Student: The target is a GNAT family acetyltransferase from Bacillaceae.

Target sequence: MVHNIIHNRFKLREIEENDWKDIHIYASQPIVCQYQTWGPNSEMETKEFVNQVLLDARKVPRSRFSFAVVDVENKRVVGAGEITIRDFINREGEIGYNVNPNYWGMGLATEVAWLLIKFGFEELNLHRIFATCDPRNIGSKKVLERNEMTKEGRIRESILLKDGWRDSLLYSILEQEWKGLNQ

Starting binder sequence: MREELLARLEEEWPEVERLARRRGFSEEEIEELRRDLREYVRELSDEEIARLAREFREEAERSGLGAEGFRRGMAQFIWVAGAVMIMRFLERN

Here is the predicted structure of the unmutated complex.
């Protein structure tokens, strides 16, 4: 895993139990979960999220890889990134990420997504990595596009949120495309 | 099933070794990794082995790949286990 991004200020490491406090700072904010099926989180919900991440990391086979985004200067967790193996036989994974709003506008989410893609192809031997986002989530759409992912389509009313059904945009990147970018 | 996983380990080992070398492992660290990966497979519980077999058999059937799909699933499982060990070693060091 590439550990240093944005002039060595941020790094990724596996989520640890005590990360829940810093994660809760952003997971309890409505703006962070505006397009998500979860939140805003209570403290109990954030602790349960971290507990489930730790449990899933011990599963055999392990499919869930969740990382804390650490601000090295302030020694704080300021986000999370995740890659999940969705199909072992066909080597397919899915990425997701969140960043504390105080750290938006720095390109951090784009760098986190890049590191997850790199990890998936170079460490997990994946062939295909995909992500979905709400069409209204312009920031997430830009993150996926900046990572050279291809828009495959729009999946109609695929998720029920508190305010109704919503569509998902589907983006992907292939192993051979990754190799071309990193020659 | 355990024996089959150990066989998959030996077949996948050259690729796991290449990953470790790319990440800067010494010859001694590579030998330790191989031993640890074998031990990991050997120490999987009977319940874990049964779950792996069931999950990859089901996944192979859903994909229409049969025995070849099952073998691919086991091979990828070994690869991922090796990658996790490499990742955790690097985080400690």
């Amino acid at each position: 895993m590439v550990h240093n991004i944005i002039h060595n200020r941020f790094k990724l490491r596996e989520i640890e139990e005590n990360d829940w406090k810093d994660i809760h700072i952003y997971a309890s904010q409505p703006i962070v979960c505006q397009y998500q099926t979860w939140g805003p989180n209570s403290e109990m919900e954030t602790k349960e999220f971290v507990n489930q991440v730790l449990l899933d990391a011990r599963k055999v086979p392990r499919s869930r890889f969740s990382f804390a985004v650490v601000d090295v200067e302030n020694k704080r967790v300021v986000g999370a990134g995740e890659i999940t193996i969705r199909d072992f036989i066909n080597r397919e994974g899915e990425i997701g990420y969140n960043v504390n709003p105080n750290y938006w506008g720095m390109g951090l989410a784009t760098e986190v997504a890049w590191l997850l893609i790199k990890f998936g192809f170079e460490e997990l031997n994946l062939h295909r990595i995909f992500a979905t986002c709400d069409p209204r989530n312009i920031g997430s759409k830009k993150v996926l596009e900046r990572n050279e992912m291809t828009k495959e389509g729009r999946i109609r009313e695929s998720i029920l949120l508190k305010d109704g059904w919503r569509d998902s945009l589907l983006y992907s990147i292939l192993e051979q495309e990754w190799k071309g970018l990193n020659q | 099933m355990r024996e089959e996983l150990l066989a998959r380990l030996e077949e996948e080992w050259p690729e796991v070794e290449r990953l470790a070398r790319r990440r800067g492992f010494s010859e001694e660290e590579i030998e330790e990794l191989r031993r640890d990966l074998r031990e990991y497979v050997r120490e999987l519980s009977d319940e874990e082995i049964a779950r792996l077999a069931r999950e990859f058999r089901e996944e192979a059937e859903r994909s229409g790949l049969g025995a070849e799909g099952f073998r691919r699933g086991m091979a990828q499982f070994i690869w991922v286990a090796g990658a996790v060990m490499i990742m955790r070693f690097l985080e400690r060091n």

Every structure and effect on binding here is a model's prediction, plausible perhaps, but not measured.

What does p.Glu59Phe/p.Ala83His do to the binder?

Tutor: The predicted effect is strongly negative. In the parent sequence, Glu59 hydrogen-bonds to the backbone of target Phe88 and Ile89, while Ala83 only grazes target Glu123. Phenylalanine has no side-chain group for such bonds, and histidine adds bulk. The model cannot place this variant reliably, so its contacts are unknown, and either edit could be responsible.

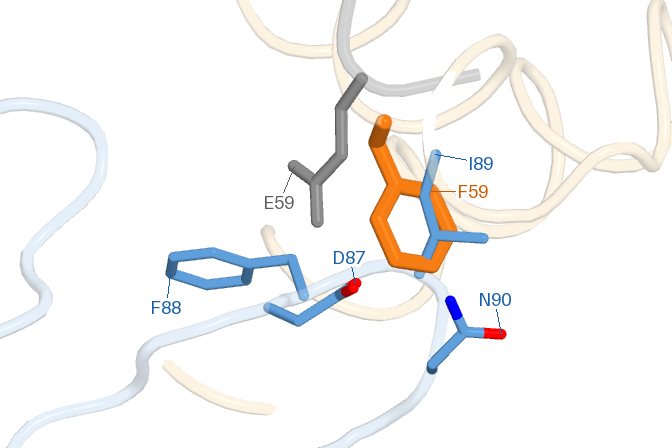
The p.Glu59Phe edit is laid onto the parent sequence's pose, with the old side chain gray, the new one orange, and target Asp87, Phe88, Ile89 and Asn90 blue. These views use one predicted model apiece and draw its polar contacts as dashes; the discussion ignores those that don't recur across predictions.

Student: What about p.Leu52Ile/p.Arg71Glu?

Tutor: This variant is more likely to bind, by the model, and becomes the parent sequence. Ile52, in the binder's third helix, rests on target Val60 and Pro61 as leucine does, and position 71 has no lasting target contact with either side chain. Elsewhere, binder Val80 gains packing against target Phe88, while binder Leu44 and Glu48 leave target Val60. The contacts don't reveal which edit helps.

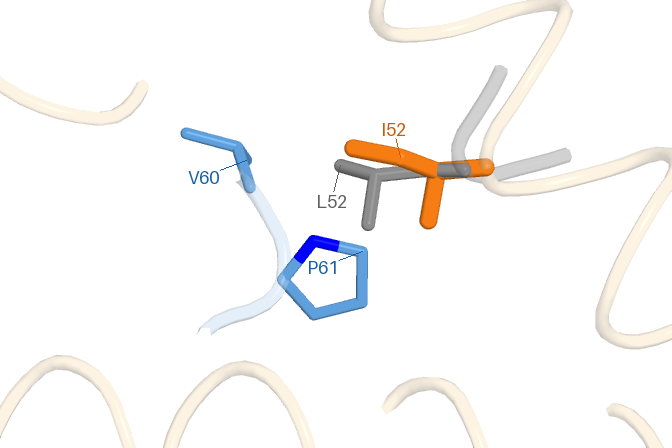
The p.Leu52Ile edit is shown with target Val60 and Pro61.

Student: How does p.Arg22Trp/p.Phe56Leu fare?

Tutor: By the model, it is much less likely to bind. Binder Arg22, in the first helix, hydrogen-bonds to the backbone of target Glu122, which tryptophan merely brushes. Binder Phe56 lies against target Pro61 and Phe88, whereas leucine only skims target Ile89. Both edits remove an interaction, so both may contribute.

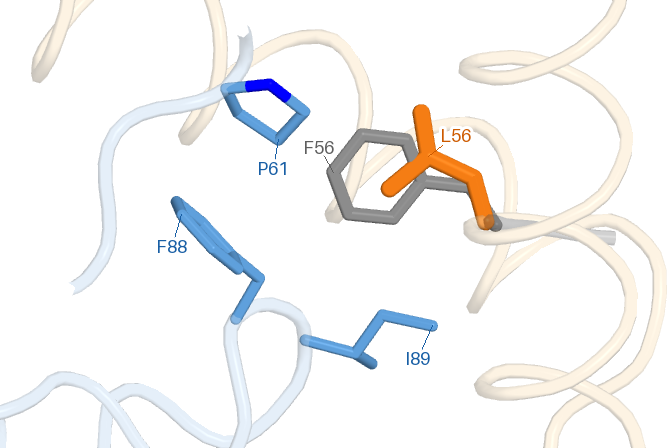
The p.Phe56Leu edit is shown with target Pro61, Phe88 and Ile89.

Student: And p.Met87Arg?

Tutor: Its predicted effect is negative. Met87, in the binder's fourth helix, touches target Glu14, Phe65, Phe67 and Phe119. Arginine forms a salt bridge with Glu14 but gives up Phe65 and Phe67, and binder Arg88 loses its own bridge to Glu14. This aromatic patch probably suits a nonpolar side chain better than a charged one.

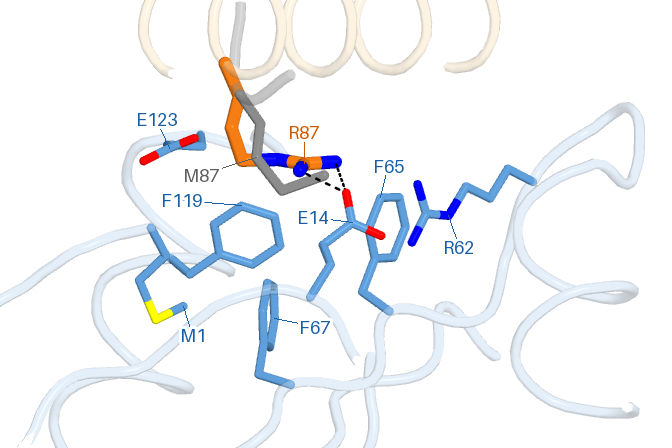
The p.Met87Arg edit appears with target residues including Glu14, Phe65, Phe67 and Phe119.

Student: What happens with p.Gln76Tyr?

Tutor: The predicted effect is about neutral, so glutamine stays. Both side chains contact target Phe88 and Arg91 and hydrogen-bond to the backbone of target Leu124. Tyrosine adds packing against target Ile85 and Leu124 but drops the hydrogen bond to target Asn125, and binder Val80 loses touch with Phe88. The gains and losses may cancel.

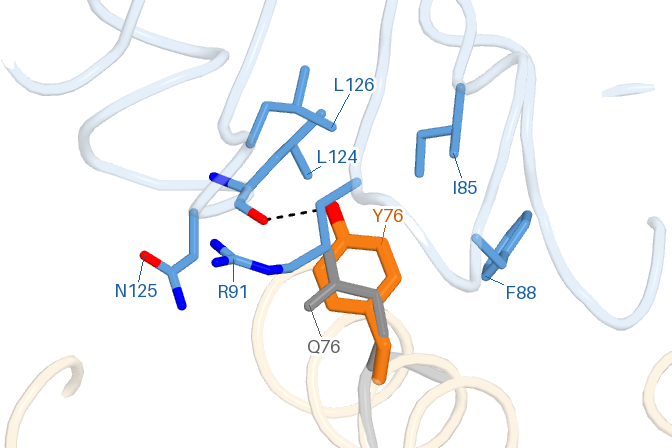
The p.Gln76Tyr edit appears with target residues including Ile85, Phe88, Arg91, Leu124 and Asn125.

Student: What does the model make of p.Glu59Asp/p.Val80Gln?

Tutor: It finds binding far less likely and offers no dependable placement. In the parent sequence, Val80 sits against target Phe65, Ile85 and Phe88, a hydrophobic surface where a longer, polar glutamine would plausibly fit poorly. Aspartate also shortens binder residue 59, which normally reaches target Ile89, and the two effects can't be separated.

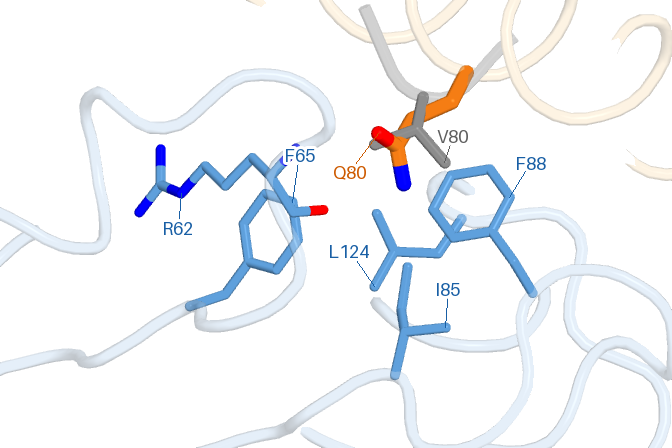
The p.Val80Gln edit is shown with target Arg62, Phe65, Ile85, Phe88 and Leu124.

Student: How about p.Met87Leu?

Tutor: Predicted binding is essentially unchanged, and the edit isn't kept. Leucine holds on to target Glu14, Phe67 and Phe119, though not Phe65. Set beside the arginine result, this suggests that hydrophobic character matters more here than methionine's exact shape.

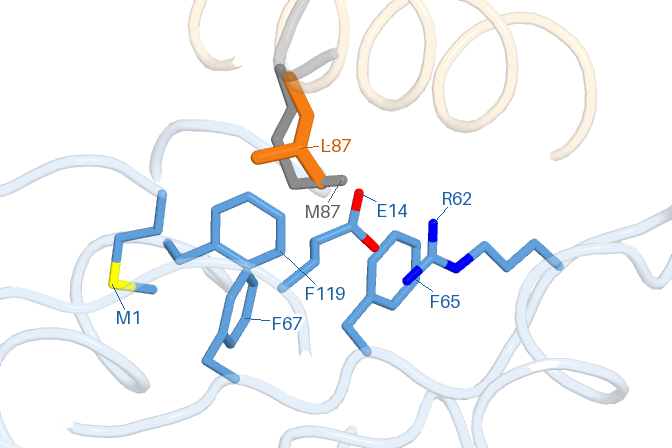
The p.Met87Leu edit appears with target residues including Glu14, Phe65, Phe67 and Phe119.

Student: What comes of p.Ala83Tyr?

Tutor: A large negative effect is predicted. Alanine hardly reaches the target, while tyrosine hydrogen-bonds to target Glu14 and meets target Phe65 and Phe119. However, binder Gln76 loses its contacts with target Arg91 and Asn125, and binder Trp79 loses its hydrogen bond to the backbone of target Glu123. The bulky ring may shift the fourth helix, making local contacts at its neighbours' expense.

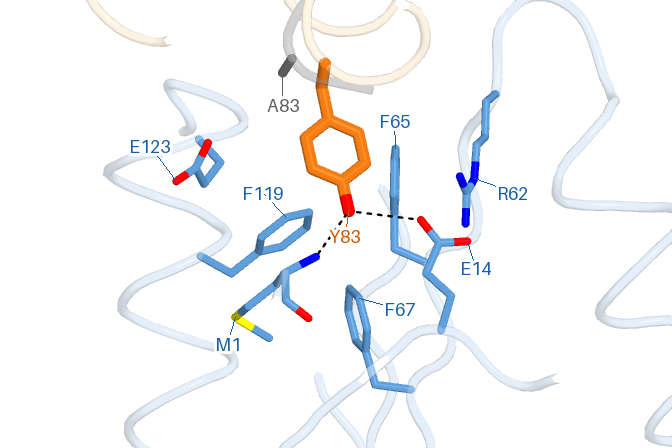
The p.Ala83Tyr edit appears with target residues including Glu14, Phe65, Phe119 and Glu123.

Student: And p.Glu59Arg?

Tutor: By the model, it is about as likely to bind as the parent sequence, which keeps glutamate. Binder Glu59 sits near the similarly charged target Asp87. Arginine turns that pairing into a salt bridge and still leans on target Ile89, while binder Ile52 slips off target Pro61. The contacts don't make clear why better charge matching brings no gain.

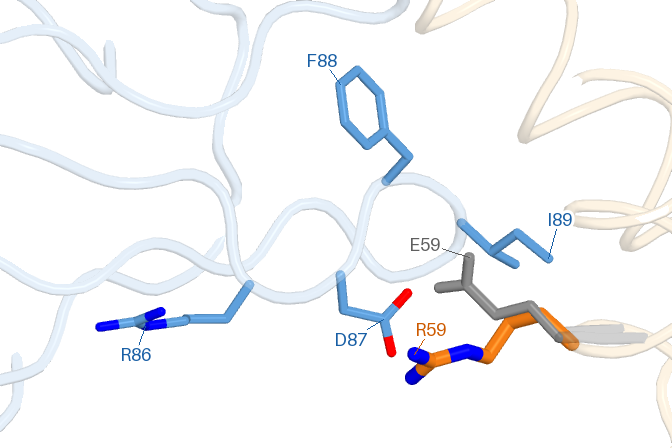
The p.Glu59Arg edit is shown with target Arg86, Asp87, Phe88 and Ile89.

Student: What is the effect of p.Phe56Asn?

Tutor: It is predicted to be strongly negative. The small, polar asparagine abandons target Pro61 and Phe88 and only brushes target Ile89, and binder Ile52 also loses Pro61. Because the edit comes alone, it ties the loss to position 56. Phenylalanine's broad, flat face probably suits the target's proline and aromatic rings.

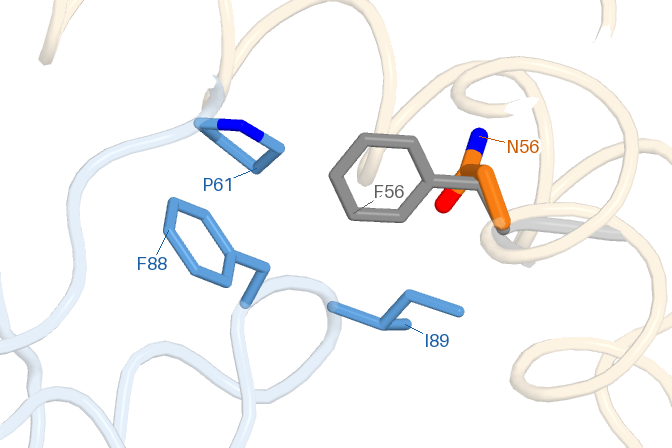
The p.Phe56Asn edit is shown with target Pro61, Phe88 and Ile89.

Student: How does p.Tyr40Phe/p.Phe56Leu compare with the parent sequence?

Tutor: The model rates it less likely to bind. Residue 40, in the binder's second helix, touches target Val60 with or without its hydroxyl. Binder Leu56 again misses target Pro61 and Phe88, and binder Ile52 parts from both Val60 and Pro61. The missing ring at 56 is the likelier cause, although this variant doesn't isolate it.

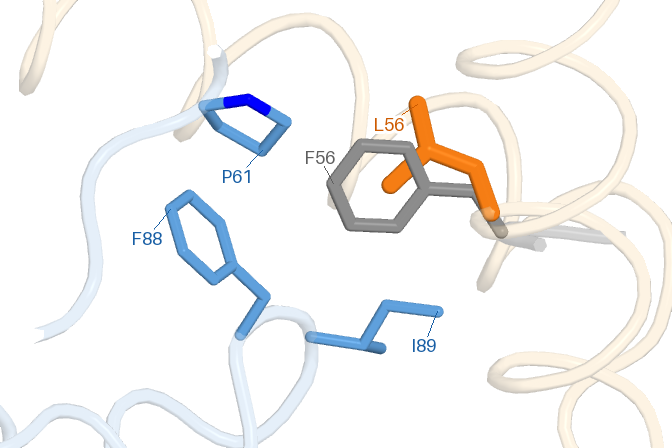
Target Pro61, Phe88 and Ile89 are drawn beside the p.Phe56Leu edit.

Student: What about p.Glu55Tyr/p.Phe56Trp?

Tutor: The predicted effect is large and negative. Binder residue 55 swaps a glancing contact with target Pro61 for one with target Phe88. Tryptophan at 56 only grazes target Phe88 and Ile89, without phenylalanine's close packing. Being aromatic may not be enough if the shape differs, though the edit at 55 could share the blame.

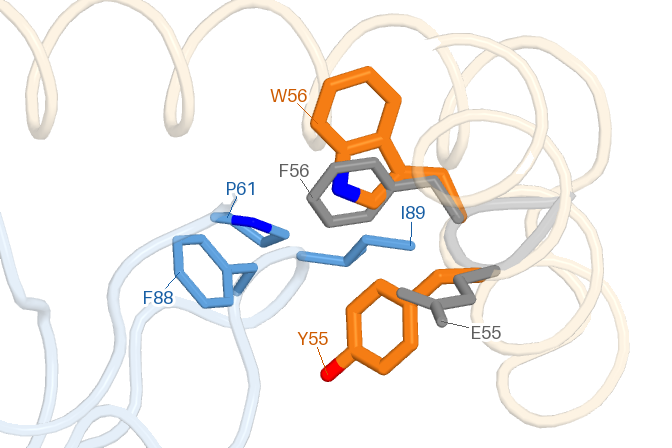
The p.Glu55Tyr/p.Phe56Trp edits are shown with target Pro61, Phe88 and Ile89.

Student: And p.Phe56Leu/p.Leu90Ala?

Tutor: Binding is much less likely, by the model. Leucine at 56 once more gives up target Pro61 and Phe88. Binder residue 90 has no consistent target contact before or after, which points toward position 56, but an effect of alanine on the binder's own fold remains possible.

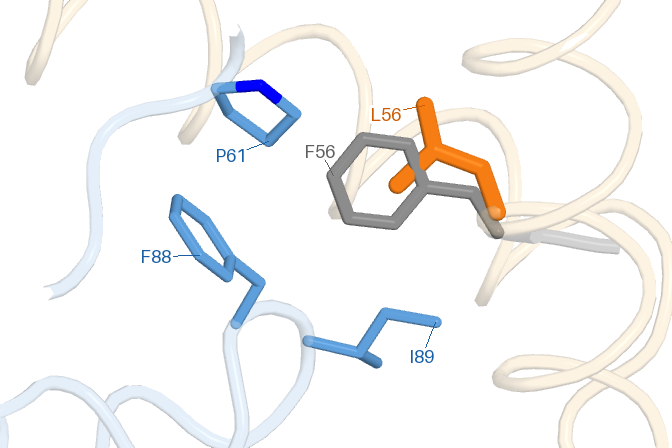
The p.Phe56Leu edit appears alongside target Pro61, Phe88 and Ile89.

Student: What does p.Trp79Arg do?

Tutor: The predicted effect is positive, and the edit joins the parent sequence. Tryptophan, in the binder's fourth helix, lies against target Leu124 and Asn125 and hydrogen-bonds to the backbone of target Glu123. Arginine lets go of Glu123 and Leu124, stays against Asn125 and forms a hydrogen bond with it. A flexible hydrogen-bond donor may suit this polar spot better than a rigid ring.

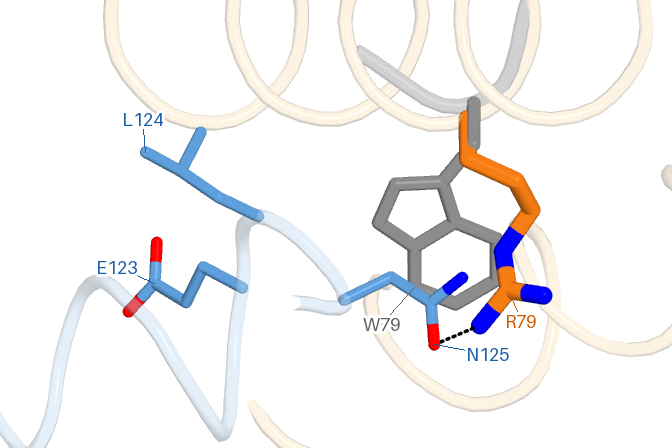
The p.Trp79Arg edit is shown with target Glu123, Leu124 and Asn125.

Student: How does p.Glu91Asp fare?

Tutor: The model sees little difference, so glutamate remains. Binder Glu91 touches target Glu14 and hydrogen-bonds to its backbone. The shorter aspartate bonds to the backbone of target Met1 instead, with its negative charge still near Glu14. Binder Met87 also loses target Phe65. The exact hydrogen-bond partner at this end of the helix seems to matter little.

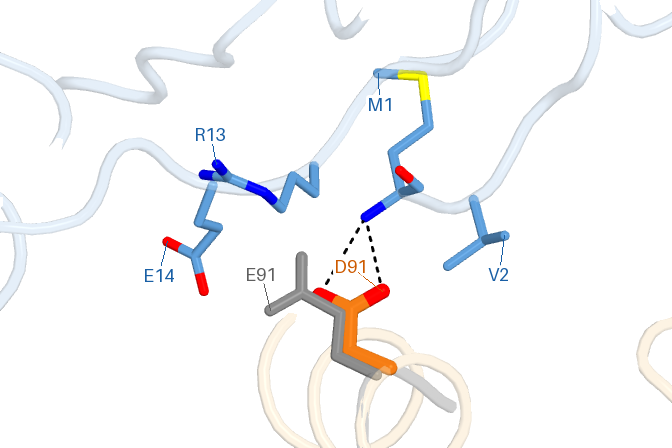
The p.Glu91Asp edit is shown with target Met1, Val2, Arg13 and Glu14.

Student: What happens with p.Ile52Ser/p.Gln76Ile?

Tutor: The variant is far less likely to bind, by the model. Serine at 52 scarcely reaches target Val60, where isoleucine packs. Isoleucine at 76 keeps target Phe88 and Arg91 but cannot make glutamine's hydrogen bonds to target Leu124 and Asn125. Binder Arg79 also loses its bond to Asn125, and binder Val80 leaves target Ile85 and Phe88. Lost packing and lost hydrogen bonds may both count.

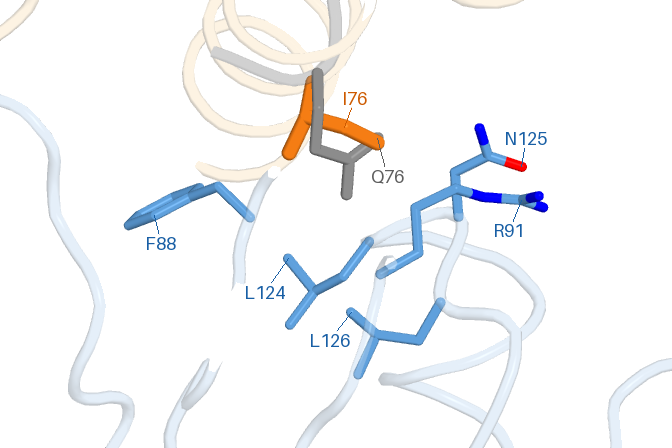
The p.Gln76Ile edit is shown with target Phe88, Arg91, Leu124, Asn125 and Leu126.

Student: And p.Glu55Pro/p.Glu59Leu?

Tutor: Here the predicted effect is negative. Leucine at 59 still meets target Ile89 but lacks glutamate's hydrogen bonds to the backbone of target Phe88 and Ile89. Proline at 55 removes only a faint contact with target Pro61, yet it could distort the binder's third helix. Binder Arg88 also loses its salt bridge with target Glu14. Neither edit can be singled out.

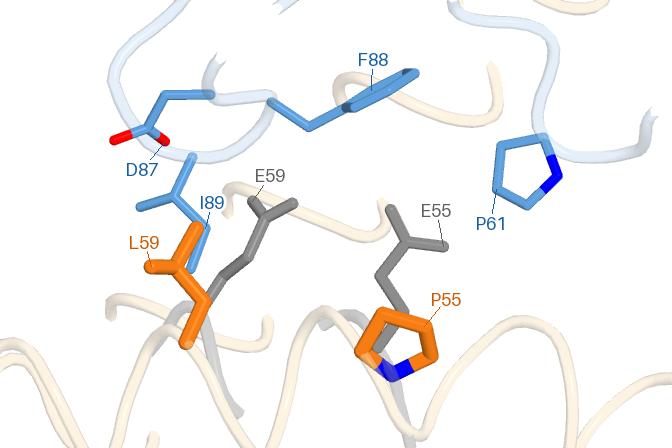
The p.Glu55Pro/p.Glu59Leu edits are shown with target Pro61, Asp87, Phe88 and Ile89.

Student: Which design comes out best overall?

Tutor: The one carrying p.Leu52Ile/p.Arg71Glu/p.Trp79Arg. By the model, it is much more likely to bind than the starting design, and its interface is predicted with confidence.

Final binder sequence: MREELLARLEEEWPEVERLARRRGFSEEEIEELRRDLREYVRELSDEEIARIAREFREEAERSGLGAEGFERGMAQFIRVAGAVMIMRFLERN

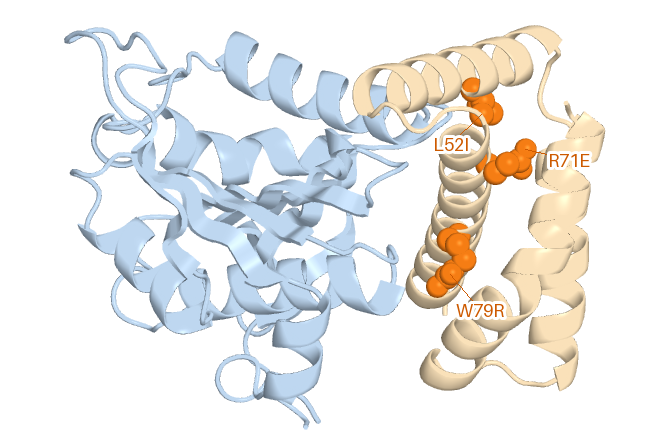
The whole final complex shows the target in pale blue and the binder in pale orange, with side chains that differ from the start as orange spheres.

Student: So what does this target want from a binder?

Tutor: The predictions favor hydrophobic packing from the binder's third and fourth helices. The clearest case is binder Phe56 against target Pro61 and Phe88, since every variant replacing it fares worse. They also favor methionine or leucine at 87, facing target Phe67 and Phe119. Paired edits suggest, less firmly, an aliphatic residue at 52 for target Val60 and a compact nonpolar one at 80 for target Phe65, Ile85 and Phe88.

Around that packing, the predictions favor hydrogen bonding to the target's Leu124 and Asn125 loop, with glutamine or tyrosine at binder position 76 and arginine at 79. Position 59 accepts a long side chain of either charge, and 91 accepts either acid.

They argue against bulk at 83, arginine at 87 and, more tentatively, polar residues at 52 or 80, nonpolar ones at 59 or 76, and proline within the third helix. A new salt bridge or hydrogen bond needs weighing against the contacts it displaces.